Shaping a nanobody against a Brenneria immunity protein

A helical phenylalanine, next to an isoleucine and close to a pair of aspartates, marks this site on the contact-dependent growth inhibition system immunity protein from Brenneria. Nobody has measured binding here: every structure and outcome is a computed prediction.

The target sequence: MFSRLIPLWAKSNKQKYSSVKTLIGVFFGPDYDIFGQDINEIMINYTSTVNDASRAILRDQLNALLDIQDDAELDSIMSELAENQFRPEPWGETWRSYLSKIKNYLV

The starting nanobody: QVQLQESGGGLVQAGGSLRLSCAASGNTSNLFAMGWYRQAPGKEREFVAGIIIIRIRYADSVKGRFTISRDNAKNTVYLQMNSLKPEDTAVYYCAALSLQEMEFYWGQGTQVTVSS

Co-folded model of the target and the binder:
Amino acid sequence: MFSRLIPLWAKSNKQKYSSVKTLIGVFFGPDYDIFGQDINEIMINYTSTVNDASRAILRDQLNALLDIQDDAELDSIMSELAENQFRPEPWGETWRSYLSKIKNYLV
Amino acid sequence: QVQLQESGGGLVQAGGSLRLSCAASGNTSNLFAMGWYRQAPGKEREFVAGIIIIRIRYADSVKGRFTISRDNAKNTVYLQMNSLKPEDTAVYYCAALSLQEMEFYWGQGTQVTVSS
């Protein structure tokens, strides 16, 4: 109830993109191997684990991030969210290509 | 919330077998993943085997030798380790993940030592 009175422009990046932060920190965190060895396997396990409402929230946050046209700005936000625990490059991705791939699992 | 207790570690000759157990207690109703990691001295912790809901995964280095299983009634997972090699020597940790907290729980670890 109280949180509904906080406008989006007052939220931090970690609050604004909390579902993305959780995905990166848990499912793509240092112990990700229990979920899978590539983005496809990990995302299959993610989507079979969380409910429709959670998937919709994540999709909306991914859309907001992908609407950021400046790659340097996107990289800065994603580096903050990842807390230096995850980088897309070892997975063969950029931040933008990674987020686009993740989004495709959230129809 | 969730406590994990490993058992079954010990010393075994190469080619031998051991069976590890991990019992979960506390608020276990939201556990969706349980599995095993291991850490040898001077190495990073590495994945061994896991069960996520109904899917089973193994690290390539243990496929065909190790079998993970679950007692659905007891929130207990087992790791049957056959054809053990000295390279399997490590502390073996049980891990579990809760849907509600989205955080890993870890046991204290059990030592497995395989002598050649």

Numbering runs sequentially along each chain, not by an antibody scheme. At the start, binder F32, I52, L97 and F104, drawn from all the CDR loops, surround that phenylalanine, target F35. The binder's framework meets target D31 through Y37, R45 and W106. Each mutant is built on, and compared with, the best design so far, called the working design. All swaps are in the binder.

What happens with R57F in CDR2 and L97I in CDR3? The mutant comes out far behind in the prediction. R57 hydrogen-bonds to the backbone of target D33, which a phenylalanine side chain cannot do, and L97 rests against target V26 and F35. The mutant has no reliable placement, and neither swap can be blamed alone.

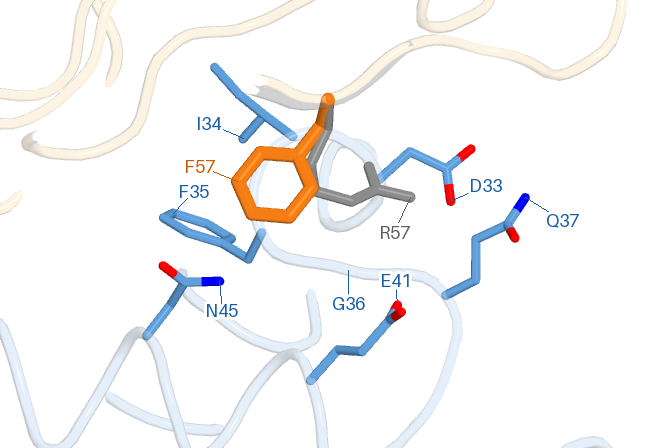
R57F laid onto the earlier pose near target D33 and G36, with the old side chain gray, the new one orange and target residues blue. Here and below, any dashes link polar atoms that lie close in one sampled model; the description keeps to bonds found in a majority of the models.

How do L99H and F104L, both in CDR3, fare? They fall far behind. L99 touches target T49, while F104 lies against target D31, I34 and F35. Losing that broad ring may matter, but the new complex is too uncertain to tell.

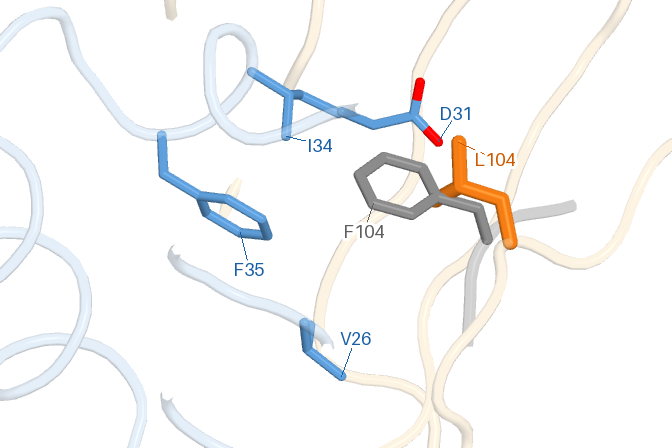
F104L beside target D31, I34 and F35.

What about R55L in CDR2 with F104D? The prediction puts this pair far behind, without a dependable pose. R55 only grazes target I44 and N45. Aspartate at 104 would bring negative charge near target D31 and hydrophobic side chains, a plausible mismatch.

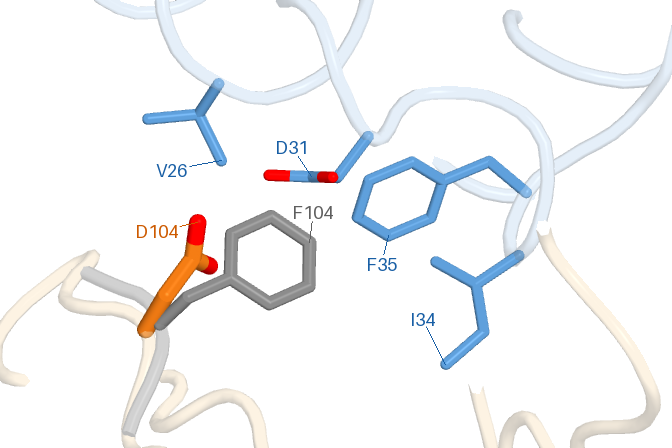
F104D laid onto the earlier pose near target D31, I34 and F35.

Where does A33G in CDR1, paired with R55Y, land? It comes out behind. Both original residues make only marginal contact, A33 with target I34, and the mutant's position is unresolved, so the contacts offer no explanation.

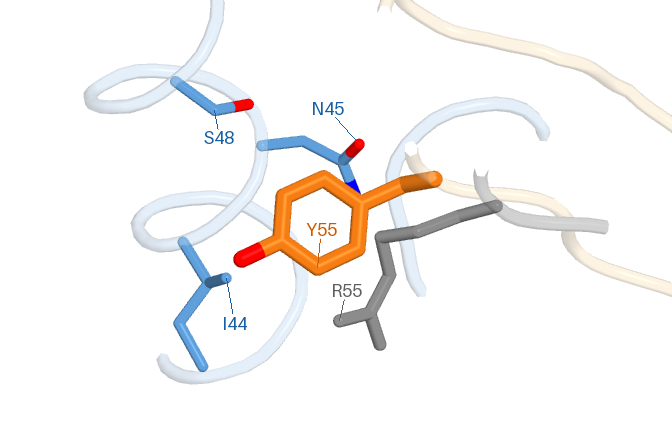
R55Y near target I44, N45 and S48.

What does L97V do alone? It comes out ahead in the prediction and becomes the working design. Leucine meets target V26 and F35, whereas the shorter valine keeps close contact only with F35. A smaller hydrophobic group may fit more comfortably here.

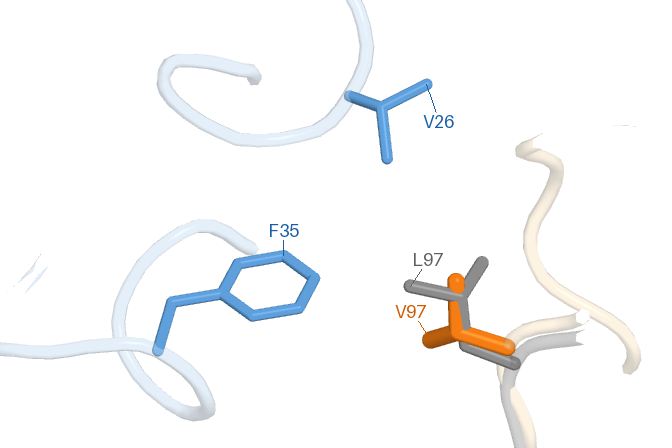
L97V with target V26 and F35.

How does I53L in CDR2 combine with F104M? The mutant trails by a wide margin. I53 touches target T49, and methionine replaces the flat ring beside target I34 and F35 with a flexible chain. No trustworthy pose emerges to show what either swap does.

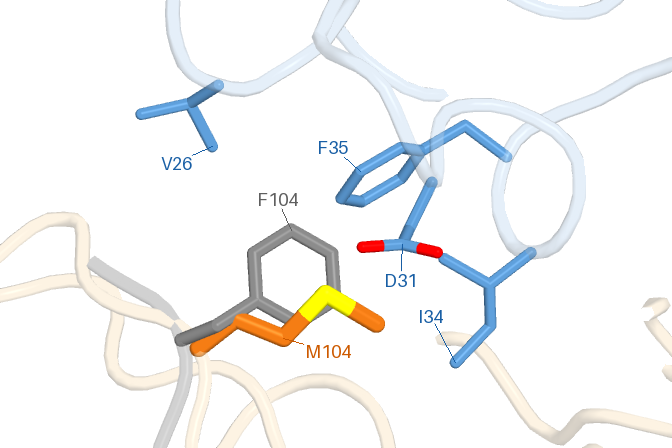
F104M alongside target D31, I34 and F35.

What follows from G35W in CDR1? The design drops far behind. Binder G35 just brushes target I34. Tryptophan probably takes up room the target needs, although the mutant cannot be placed with confidence.

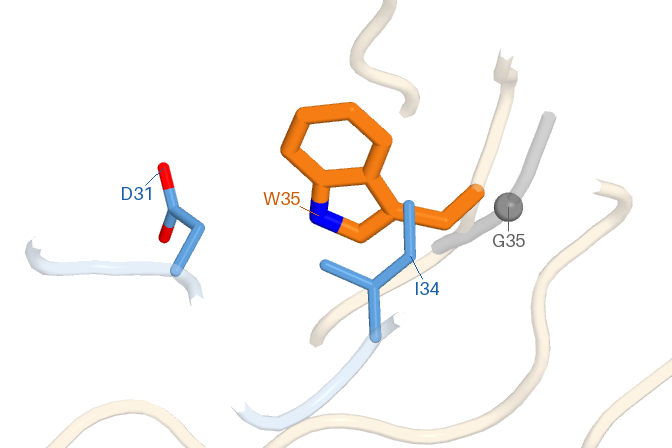
G35W near target D31 and I34.

And G50N in CDR2? It too finishes far behind, with no settled pose. This glycine also borders target I34, so asparagine may crowd a hydrophobic side chain with a polar amide.

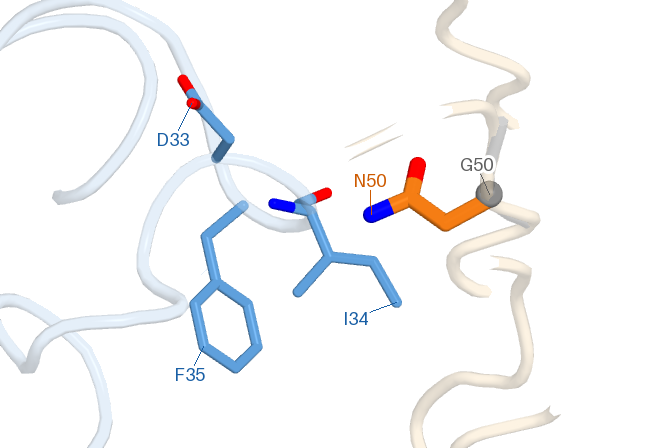
G50N laid onto the earlier pose near target D33, I34 and F35.

What comes of F32N in CDR1 with I52W in CDR2? The pair is predicted far behind. F32 nestles against target F27, F35 and T49, but asparagine scarcely reaches T49. Tryptophan keeps isoleucine's contacts with target F35 and N45 and adds T49, while binder L99 and M102 shift partners. The added bulk apparently does not make up for the lost ring.

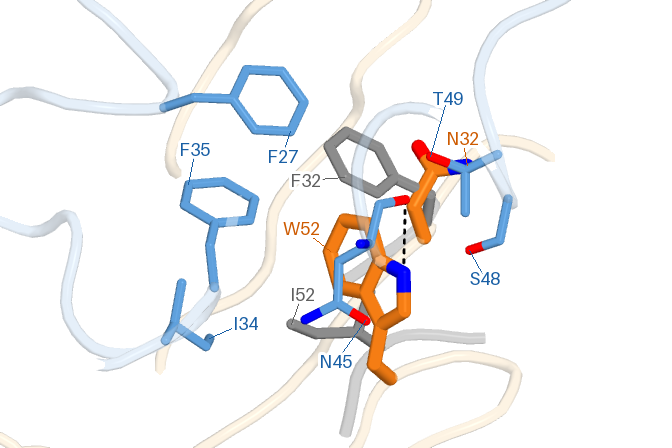
F32N and I52W among target F27, F35, N45 and T49.

How does F32S do by itself? It comes out behind. Serine makes no lasting target contact, although binder L99 now reaches target F27. This isolated swap suggests that the ring at 32 supplies useful packing.

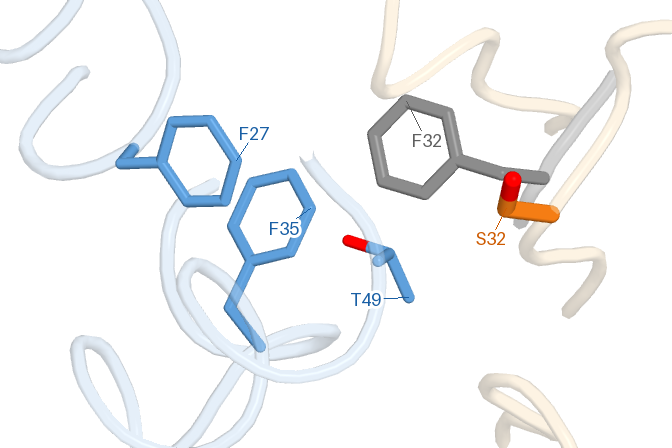
F32S with target F27, F35 and T49.

What is the effect of I52V with F104W? The mutant moves ahead, and both swaps enter the working design. Tryptophan retains the contacts with target D31, I34 and F35, leans on target V26 and hydrogen-bonds to its backbone, which phenylalanine, lacking a ring NH, cannot do. Valine keeps target F35 and trades N45 for I34. Binder M102 gains target V26, while binder Y37 and V97 lose some packing. The new bond is a plausible benefit, but this mutant does not separate the swaps.

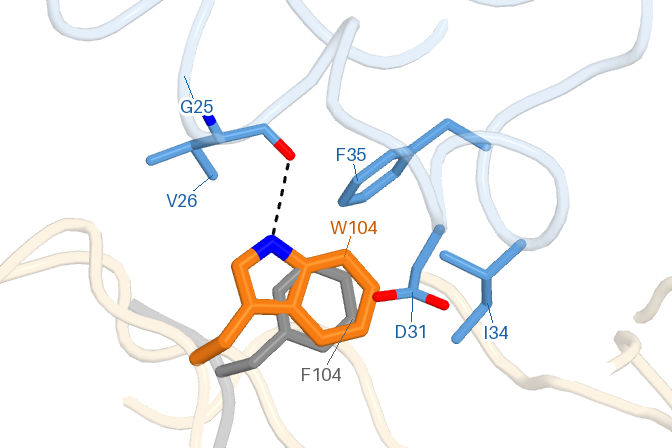
F104W beside target V26, D31, I34 and F35.

What if G35L accompanies V97L? The result lies far behind and has no reliable pose. G35 skims target I34, and V97 now only skims target V26 and F35. Both swaps add bulk where space may be tight.

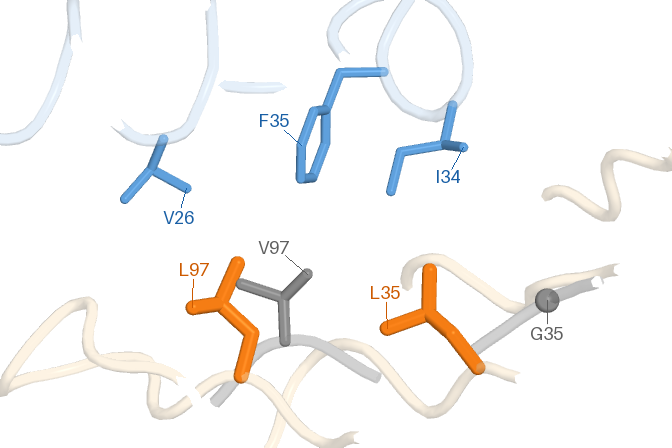
G35L and V97L near target V26, I34 and F35.

How about G35M alone? It comes out far behind in the prediction, its placement uncertain. Even a flexible side chain fares poorly, which suggests that glycine's value is the room it leaves for target I34.

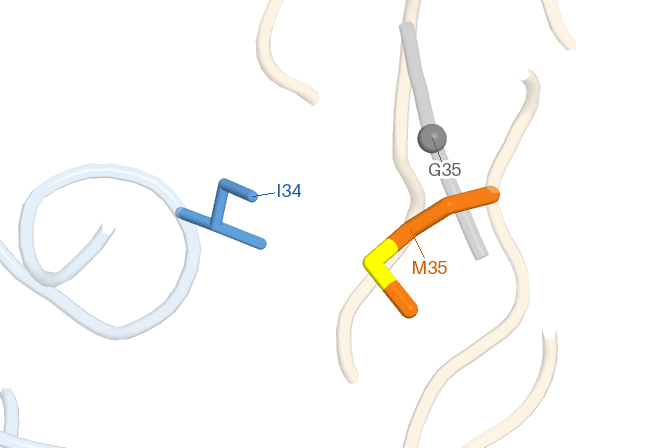
G35M next to target I34.

Where do I53H and the CDR3 swap E101D lead? They come out ahead and join the working design. I53 by now hardly touches target T49, histidine has no steady contact, and neither acid at 101 has one. Binder R57 loses a salt bridge to target E41, and M102 loses target V26. The contacts do not explain the gain.

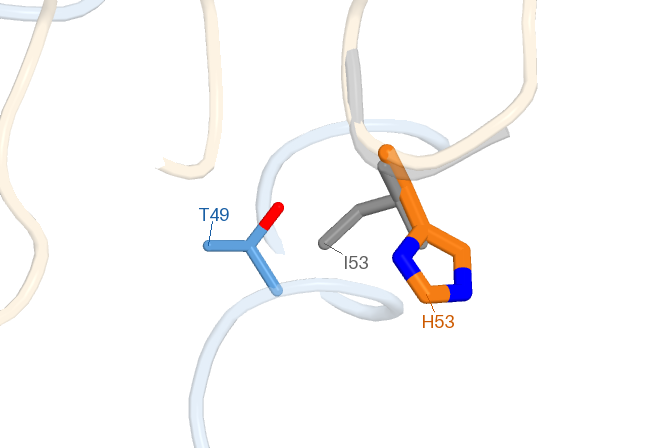
I53H near target T49.

What does V52W bring? It puts the mutant far behind. In the working design, valine touches target I34, F35 and N45, and tryptophan gives up I34. Hydrogen bonds from binder Y37 to target I34 and binder R55 to target S48 also vanish, though V97 regains target F35. The large ring may displace its neighbours.

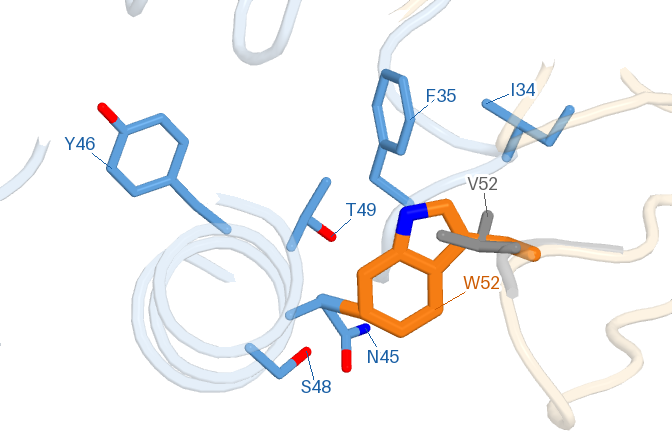
V52W among target I34, F35, N45 and S48.

How does N30G in CDR1 fare with W104F? The prediction leaves it far behind. Position 30 has no stable contact either way. Phenylalanine keeps tryptophan's packing partners but loses the bond to the backbone of target V26, a likely cost. Binder R57 also loses its salt bridge to target D33.

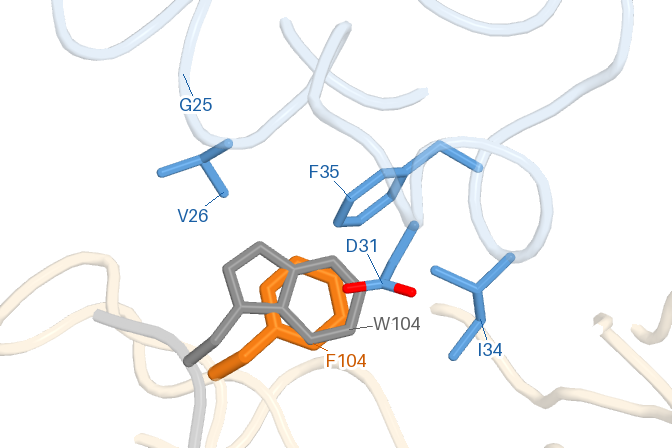
W104F with target V26, D31, I34 and F35.

What about S98N and M102F in CDR3? Together they fall far behind. Position 98 makes no steady contact before or after. Phenylalanine adds target V26 to methionine's partners, T22 and F27, while binder W104 loses both its packing and its hydrogen bond with V26. The rings may compete for that spot.

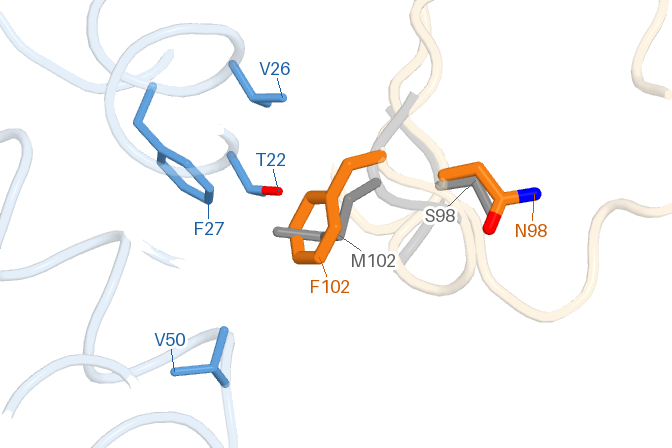
S98N and M102F with target T22, V26 and F27.

What happens when V52I and V97L restore the starting residues? The mutant ends far behind, with no credible pose. V52 sits against target I34, F35 and N45, and V97 at the edge of target V26 and F35. The longer side chains fit the starting design, so perhaps they become crowded once W104 is present.

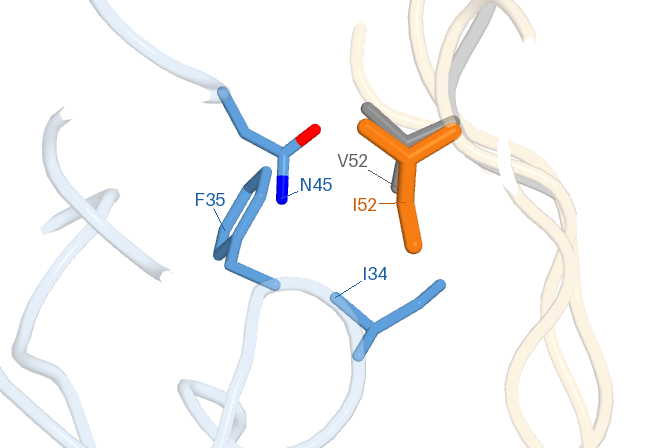
V52I beside target I34, F35 and N45.

How do A33V and W104F do together? They come out far behind. Valine turns alanine's faint contact with target I34 and F35 into real packing, but binder V52 loses target I34 and binder R57 its salt bridge to target D33. The bond to target V26 disappears again, supporting a role for tryptophan, although W104F is never tested alone.

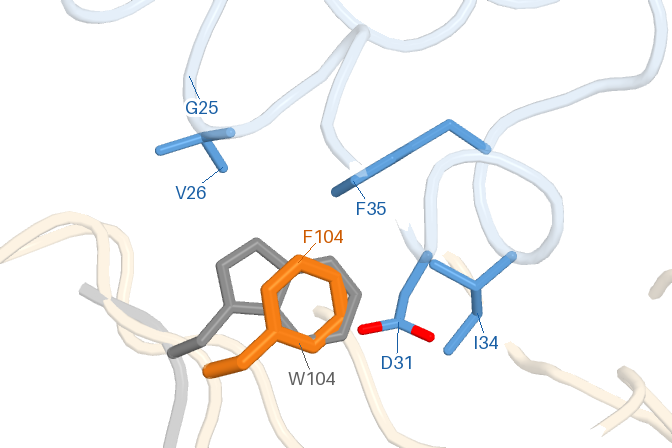
W104F near target V26, D31, I34 and F35.

The best design overall carries I52V, I53H, L97V, E101D and F104W. It comes out far ahead of the start in the prediction, with a confidently modelled interface.

Its sequence: QVQLQESGGGLVQAGGSLRLSCAASGNTSNLFAMGWYRQAPGKEREFVAGIVHIRIRYADSVKGRFTISRDNAKNTVYLQMNSLKPEDTAVYYCAAVSLQDMEWYWGQGTQVTVSS

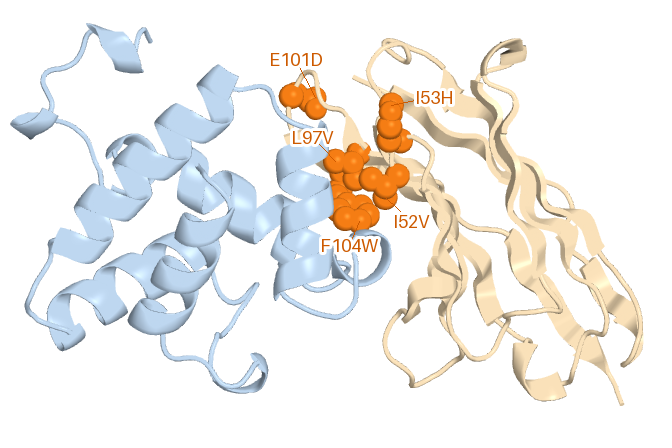
The final complex, with the target pale blue, the binder pale orange and side chains that differ from the start as orange spheres.

So what does this target want from a binder? The predictions favor a close hydrophobic fit around target F27, I34 and F35: an aromatic ring at binder 32, compact valines at 52 and 97, methionine at 102, and tryptophan at 104, which both packs and bonds to the backbone of target V26. Around this core they retain binder Y37, R45 and W106 at target D31, binder F47 and R57 at target D33, and hydrogen bonds from binder R55 to target N45 and S48. Several of these preferences rest on paired swaps, and the framework residues are untested.

The predictions also favor keeping glycine at binder 35 and 50, beside target I34. They disfavor small polar residues at 32, nonaromatic residues at 104, and bulky rings at 52 or 102, which come with lost hydrogen bonds nearby.